The site on this DUF2442 domain-containing protein from Thiomicrospira posed a mixed chemical problem: oily phenylalanine, leucine and isoleucine side chains lay among acidic aspartates. A nanobody had to cover the grease while leaving those charges with water or a polar partner. Every structure and outcome here was computed, and none was measured.

The target sequence: MITLKIDKVDYLGDYQLKLFFNDGKIQKIDFADFIKSSLNPAISKYQDLSLFKAYRLTDGDLEWGDFDLCFPIADLYDNCHIEAPSPEAA

The starting nanobody: QVQLVESGGGLVQAGGSLRLSCVVSGSDISRSVMGWYRQAPGKQRELVAAILPNGNTYYVDSVKGRFTISKDNAKKTVYLQMNSLKPEDTADYFCNLESLSGGPLNVWGQGTQVTVSS

Folding the sequences together gives this model.
Amino acid sequence: MITLKIDKVDYLGDYQLKLFFNDGKIQKIDFADFIKSSLNPAISKYQDLSLFKAYRLTDGDLEWGDFDLCFPIADLYDNCHIEAPSPEAA
Amino acid sequence: QVQLVESGGGLVQAGGSLRLSCVVSGSDISRSVMGWYRQAPGKQRELVAAILPNGNTYYVDSVKGRFTISKDNAKKTVYLQMNSLKPEDTADYFCNLESLSGGPLNVWGQGTQVTVSS
Repeated sequence: MITLKIDKVDYLGDYQLKLFFNDGKIQKIDFADFIKSSLNPAISKYQDLSLFKAYRLTDGDLEWGDFDLCFPIADLYDNCHIEAPSPEAA
Repeated sequence: QVQLVESGGGLVQAGGSLRLSCVVSGSDISRSVMGWYRQAPGKQRELVAAILPNGNTYYVDSVKGRFTISKDNAKKTVYLQMNSLKPEDTADYFCNLESLSGGPLNVWGQGTQVTVSS
């Protein structure tokens, strides 16, 4: 049994990130709709790319602003908003 | 499916207090941005308060010092303590969860009415 973690994150431009999970899965996520559709300024402020690009990997979690914004790892792993050719892992 | 159920609204005199609750089912809330919004008749829905995964909170200026948002991750519940209520606080209050998964990016409750009489 393995606890899912993100090993690496690559910035792909705009609001797109490429995530490398510790089981070998690679996922691409476009955060544009999430950020731009929010009525919450604590989320919509990330339309500023300098803030968006300041993401961090902390103990295998993707986060911004010392966990002001983060996501359950399963949500990132199963993201269906961006096409991902990698095999799905349980 | 993710569902949000608000409660605690009602009729209260100006200067009074109410505590709203929002129970979330179908998801945990520890890594989600949660918020309370309100909508008065003929007006746009506006953010009232938000609580972030790290526990940081945000408030619209008109409620700052009077309202407190909090949460209990184990009970999957978000609260809004409303003190020193004013007639302009009268609105439908909605709980919100923002998420990347499970269909819609925003999940809303049905709302709970707060009416503040002068």

Numbering runs sequentially along each chain, not by an antibody scheme, and residues belong to the binder unless marked as the target's. Each trial began from the best design so far, the parent.

## Trial 1

Per the model, Leu52Ile probably lowered affinity sharply. Leu52, in CDR2, had rested against target Ala42 and Asp68. With isoleucine, the nanobody could not be placed reliably, so no contacts explained why so small a swap cost so much.

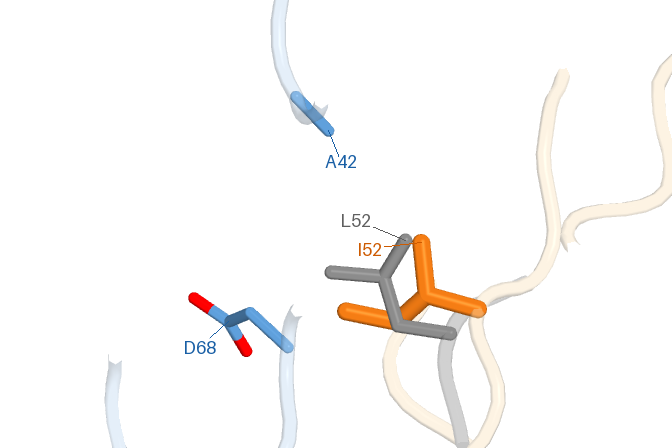
Leu52Ile, with the old side chain gray, the new one orange, and target Ala42 and Asp68 blue. In every panel, a dashed line is a polar contact in that particular model; the text goes by what most predictions agree on, which may be fewer bonds.

## Trial 2

When Tyr58Arg was introduced, predicted binding weakened greatly. This CDR2 tyrosine had made no steady contact, and the variant found no convincing pose. A positive charge evidently did not suit this position, despite the target's acids.

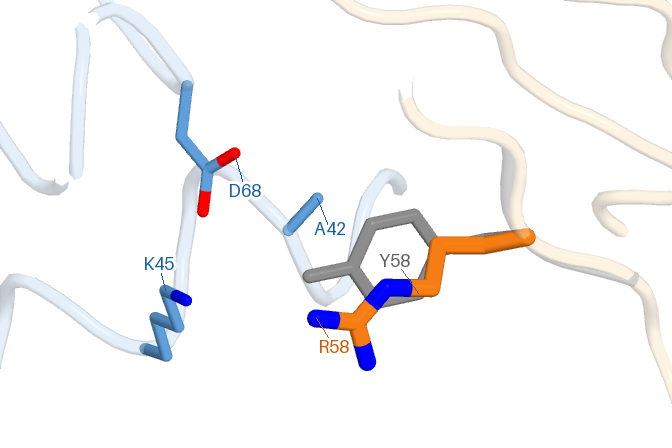
Tyr58Arg laid onto the parent's pose, near target Ala42, Lys45 and Asp68.

## Trial 3

The computed verdict on Arg31Met was a large setback. Methionine preserved this CDR1 position's packing against target Cys70, Phe71 and Pro72, but lost the salt bridge to target Asp61. That suggested arginine's charge mattered beyond its reach.

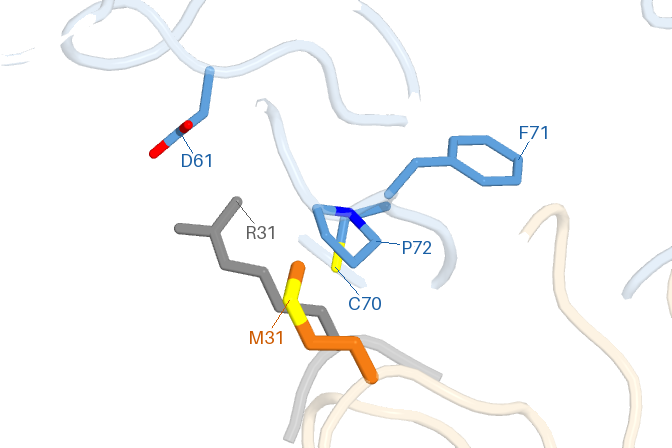
Arg31Met with target Asp61, Cys70, Phe71 and Pro72.

## Trial 4

Compared with the parent, Tyr58Leu+Pro104Phe showed a gain in predicted affinity. Neither old residue had touched the target steadily. Now Leu58 met target Ala42, and Phe104 in CDR3 lay against target Asp33 and Phe34. Added nonpolar contact plausibly helped, though neither swap could be credited alone. Both were carried forward.

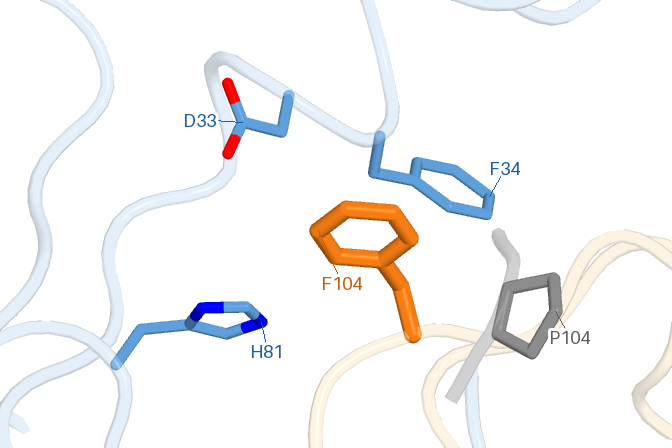
Pro104Phe near target Asp33, Phe34 and His81, with the old binder laid onto the new pose.

## Trial 5

According to the model, Leu52Tyr+Asn54Phe probably cut affinity severely. Asn54 had hydrogen-bonded to target Asp68 and the backbone of target Asp66 and Phe67. In a shifted pose, Phe54 instead met target Cys70, Phe71 and Pro72, while Tyr52 bonded to target Asn40 and the target Asp68 backbone. Arg31 lost its salt bridge, perhaps displaced as the rings found room.

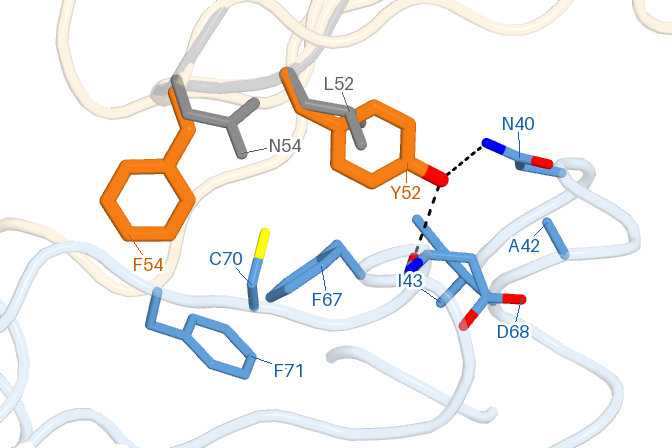
Leu52Tyr+Asn54Phe near target Asn40, Phe67, Asp68 and Cys70, with the old binder laid onto the new pose.

## Trial 6

With Arg31Leu+Leu52Ser in place, modelled binding became much weaker, and no dependable pose emerged. The pair removed both the charge facing target Asp61 and the oily side chain against target Ala42. Either loss could have contributed.

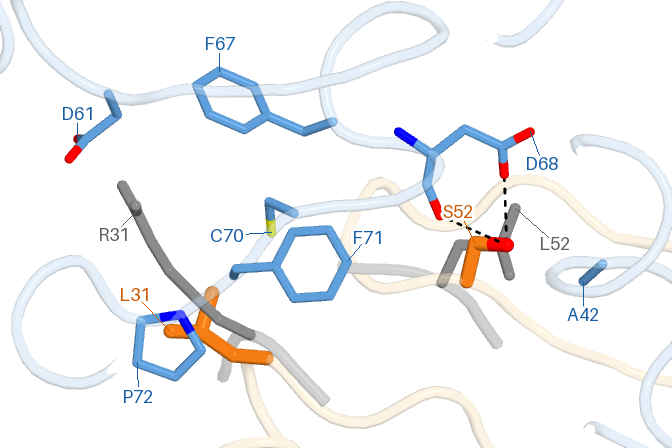
Arg31Leu+Leu52Ser with target Ala42, Asp61, Asp68 and Phe71.

## Trial 7

The prediction for Asn54Val+Ser99Thr was a major setback. Val54 still touched target Phe67, but the position's hydrogen bonds vanished, including the one between the two backbones. Position 99 in CDR3 only grazed the target either way. The lost backbone pairing was a plausible cause, though the swaps were not separated.

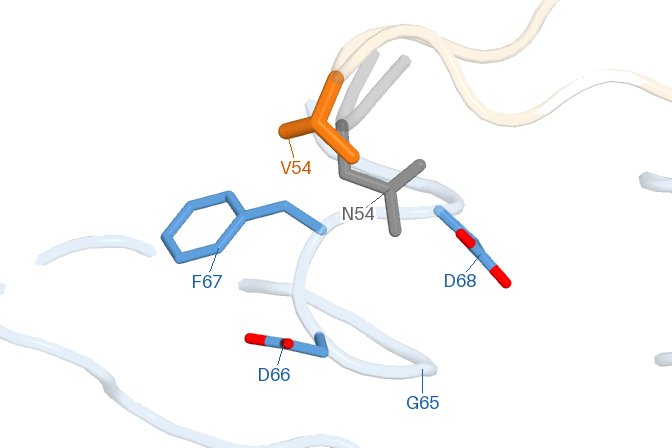
Asn54Val beside target Gly65, Asp66, Phe67 and Asp68.

## Trial 8

Against the parent, Val33Phe+Gly103Ser showed a large loss of predicted affinity. Val33 in CDR1 had touched target Ile43, and the ring reached target Phe34 and Leu69 as well, while position 103 stayed peripheral. But Arg31 lost its salt bridge and its hydrogen bond to the target Phe71 backbone. The new packing apparently came at the expense of better interactions.

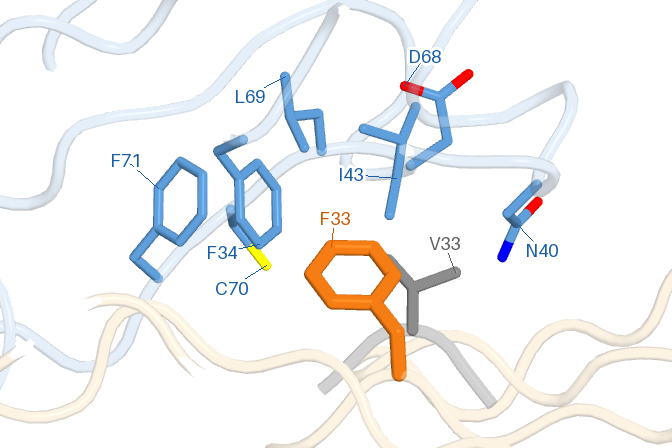
Val33Phe among target Phe34, Ile43 and Leu69.

## Trial 9

Per the model, Ala50Ile probably reduced affinity steeply. Alanine in CDR2 had only brushed target Asn40, whereas isoleucine pressed against target Asn40, Pro41 and Ala42. Both Leu52 and Leu58 lost contact with target Ala42, suggesting that the larger residue crowded out its neighbours.

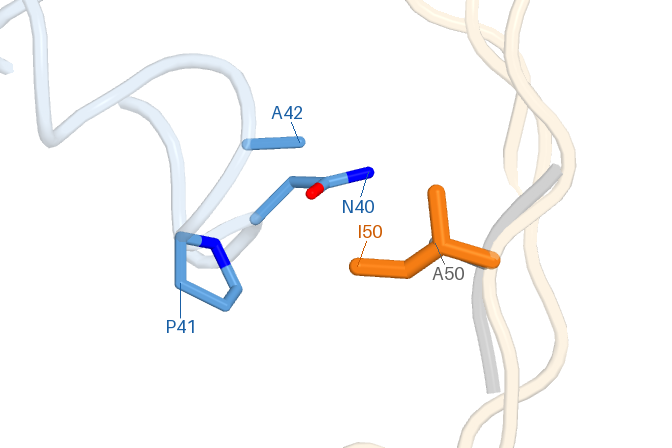
Ala50Ile with target Asn40, Pro41 and Ala42.

## Trial 10

When Ser32Ala was introduced, predicted binding improved. Neither residue at this CDR1 position contacted the target steadily, although Glu98 gained packing against target Phe34. The effect may have come through loop shape, but the contacts did not settle it. Ala32 joined the parent.

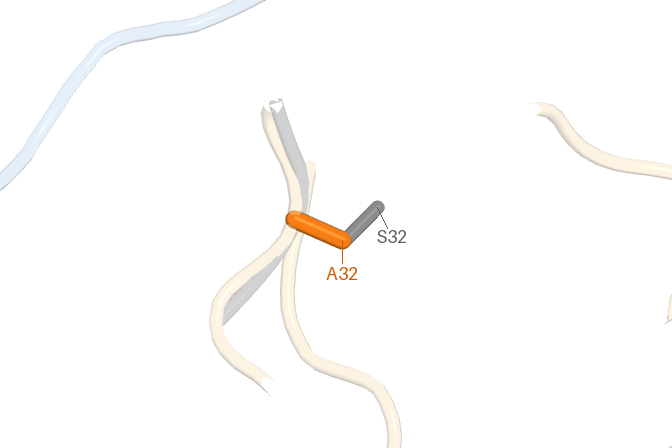
Ser32Ala, with no target residue close enough to draw.

## Trial 11

The computed verdict on Asn56Arg+Glu98Trp was a heavy setback. Asn56 had hydrogen-bonded to target Asp68, while Glu98 had bonded to target Ser38 and leaned on target Phe34 and Ile43. The variant had no trustworthy pose, so crowding by the bulkier replacements remained only a guess.

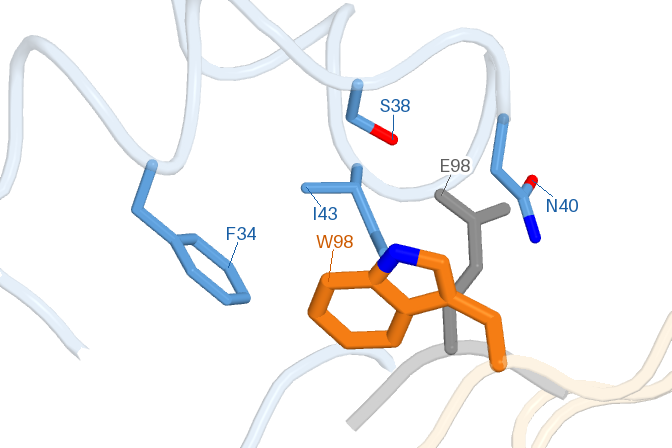
Glu98Trp with target Phe34, Ser38, Asn40 and Ile43.

## Trial 12

Compared with the parent, Leu52Val showed essentially no change in predicted affinity. Valine kept the contact with target Asp68 and gave up target Ala42, which thus seemed dispensable for this position. Since valine branches near the backbone just as isoleucine does, branching alone could not explain the first trial. The parent kept leucine.

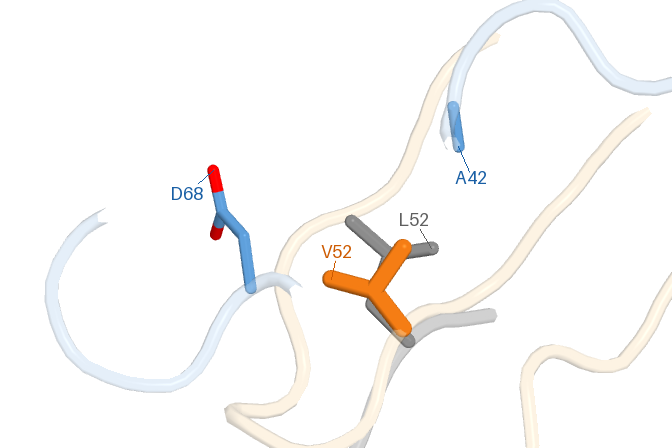
Leu52Val beside target Ala42 and Asp68.

## Trial 13

The model indicated that Gly103Ile+Phe104Tyr probably lowered affinity. Gly103's backbone hydrogen bond to target Asn79 disappeared, and isoleucine merely skimmed target His81. Phe104 had contacted target Asp30, Phe31 and Phe34; tyrosine kept only the last and bonded to target Ser37. That new bond apparently did not repay the losses.

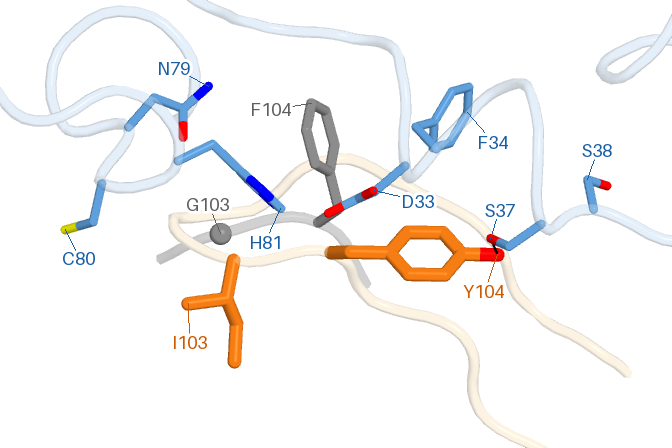
Gly103Ile+Phe104Tyr with target Phe34, Ser37, Asn79 and His81.

## Trial 14

Once Leu52Phe was introduced, modelled binding weakened drastically. The ring still met target Ala42 and Asp68, but Arg31 lost its salt bridge, its packing against target Cys70 and its bond to the target Phe71 backbone. As with the earlier aromatic pair, bulk in CDR2 seemed to unseat CDR1.

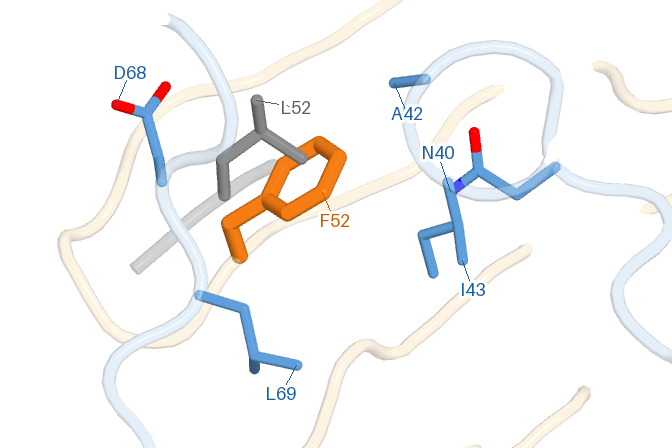
Leu52Phe among target Asn40, Ala42, Ile43, Asp68 and Leu69.

## Trial 15

The prediction for Asp28Thr+Asn54Gly was an improvement. Position 28 in CDR1 made no steady contact before or after. Gly54 gave up asparagine's side-chain interactions but kept the backbone bond to target Phe67, which the valine and phenylalanine variants had lost. Gly102 also gained a backbone hydrogen bond to target Asp75. Glycine may have eased the loop's turn, or removing a negative charge may have suited this acidic target. Both swaps were kept.

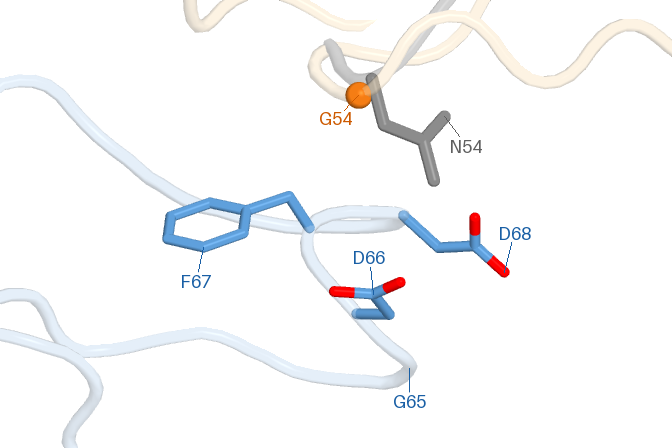
Asn54Gly beside target Gly65, Asp66, Phe67 and Asp68.

## Trial 16

Relative to the parent, Arg31Gly+Phe104Ile showed a large loss of predicted affinity. Glycine forfeited the salt bridge and hardly reached target Cys70 and Pro72. Phe104 had by now nestled among target Ile29, Phe31, Phe34 and His81, whereas isoleucine met only target Asp33. Two apparent anchors went together, so their shares were unknown.

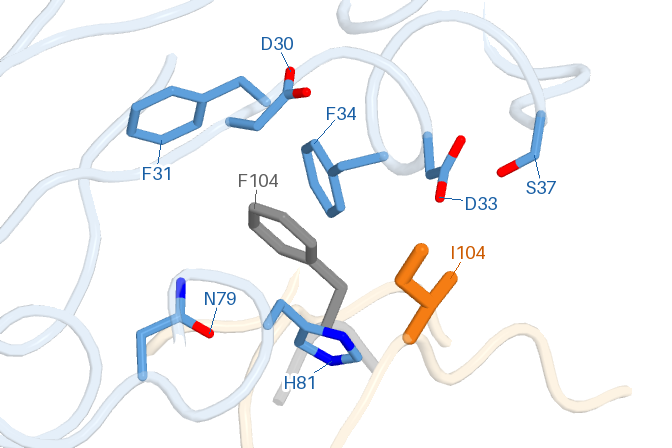
Phe104Ile with target Phe31, Asp33, Phe34 and His81.

## What the predictions favored

The best design came from trial 15 and carried Asp28Thr+Ser32Ala+Asn54Gly+Tyr58Leu+Pro104Phe. It was predicted to bind far better than the start, with a confidently modelled interface.

Its sequence: QVQLVESGGGLVQAGGSLRLSCVVSGSTISRAVMGWYRQAPGKQRELVAAILPGGNTLYVDSVKGRFTISKDNAKKTVYLQMNSLKPEDTADYFCNLESLSGGFLNVWGQGTQVTVSS

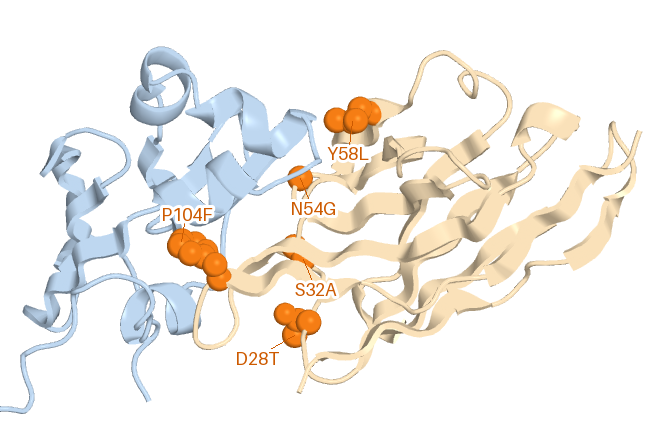
The final complex, with the target pale blue, the binder pale orange, and side chains that differ from the start as orange spheres.

The predictions favored arginine at 31, pairing with target Asp61, and phenylalanine at 104, against the target's Phe31 and Phe34. In CDR2 they favored leucine or valine at 52, leucine at 58, and a residue at 54, such as glycine, that preserved backbone pairing with target Phe67. Alanine suited positions 32 and 50.

Around these, the best design retained hydrogen bonds from Asn56 to target Asp68 and from Glu98 to target Ser38. Val33 covered target Ile43, Leu100 met target Phe71 and Leu76, and framework Tyr37, Leu47 and Trp108 lay along target Leu39 to Pro41.

The changes to avoid were removing the charge at 31, placing isoleucine at 50 or 52, and putting arginine at 58. Rings at 33, 52 or 54 also appeared only in designs that fared badly, though only 52 was tested alone. Added nonpolar contact seemed to pay only where it left the existing polar anchors in place.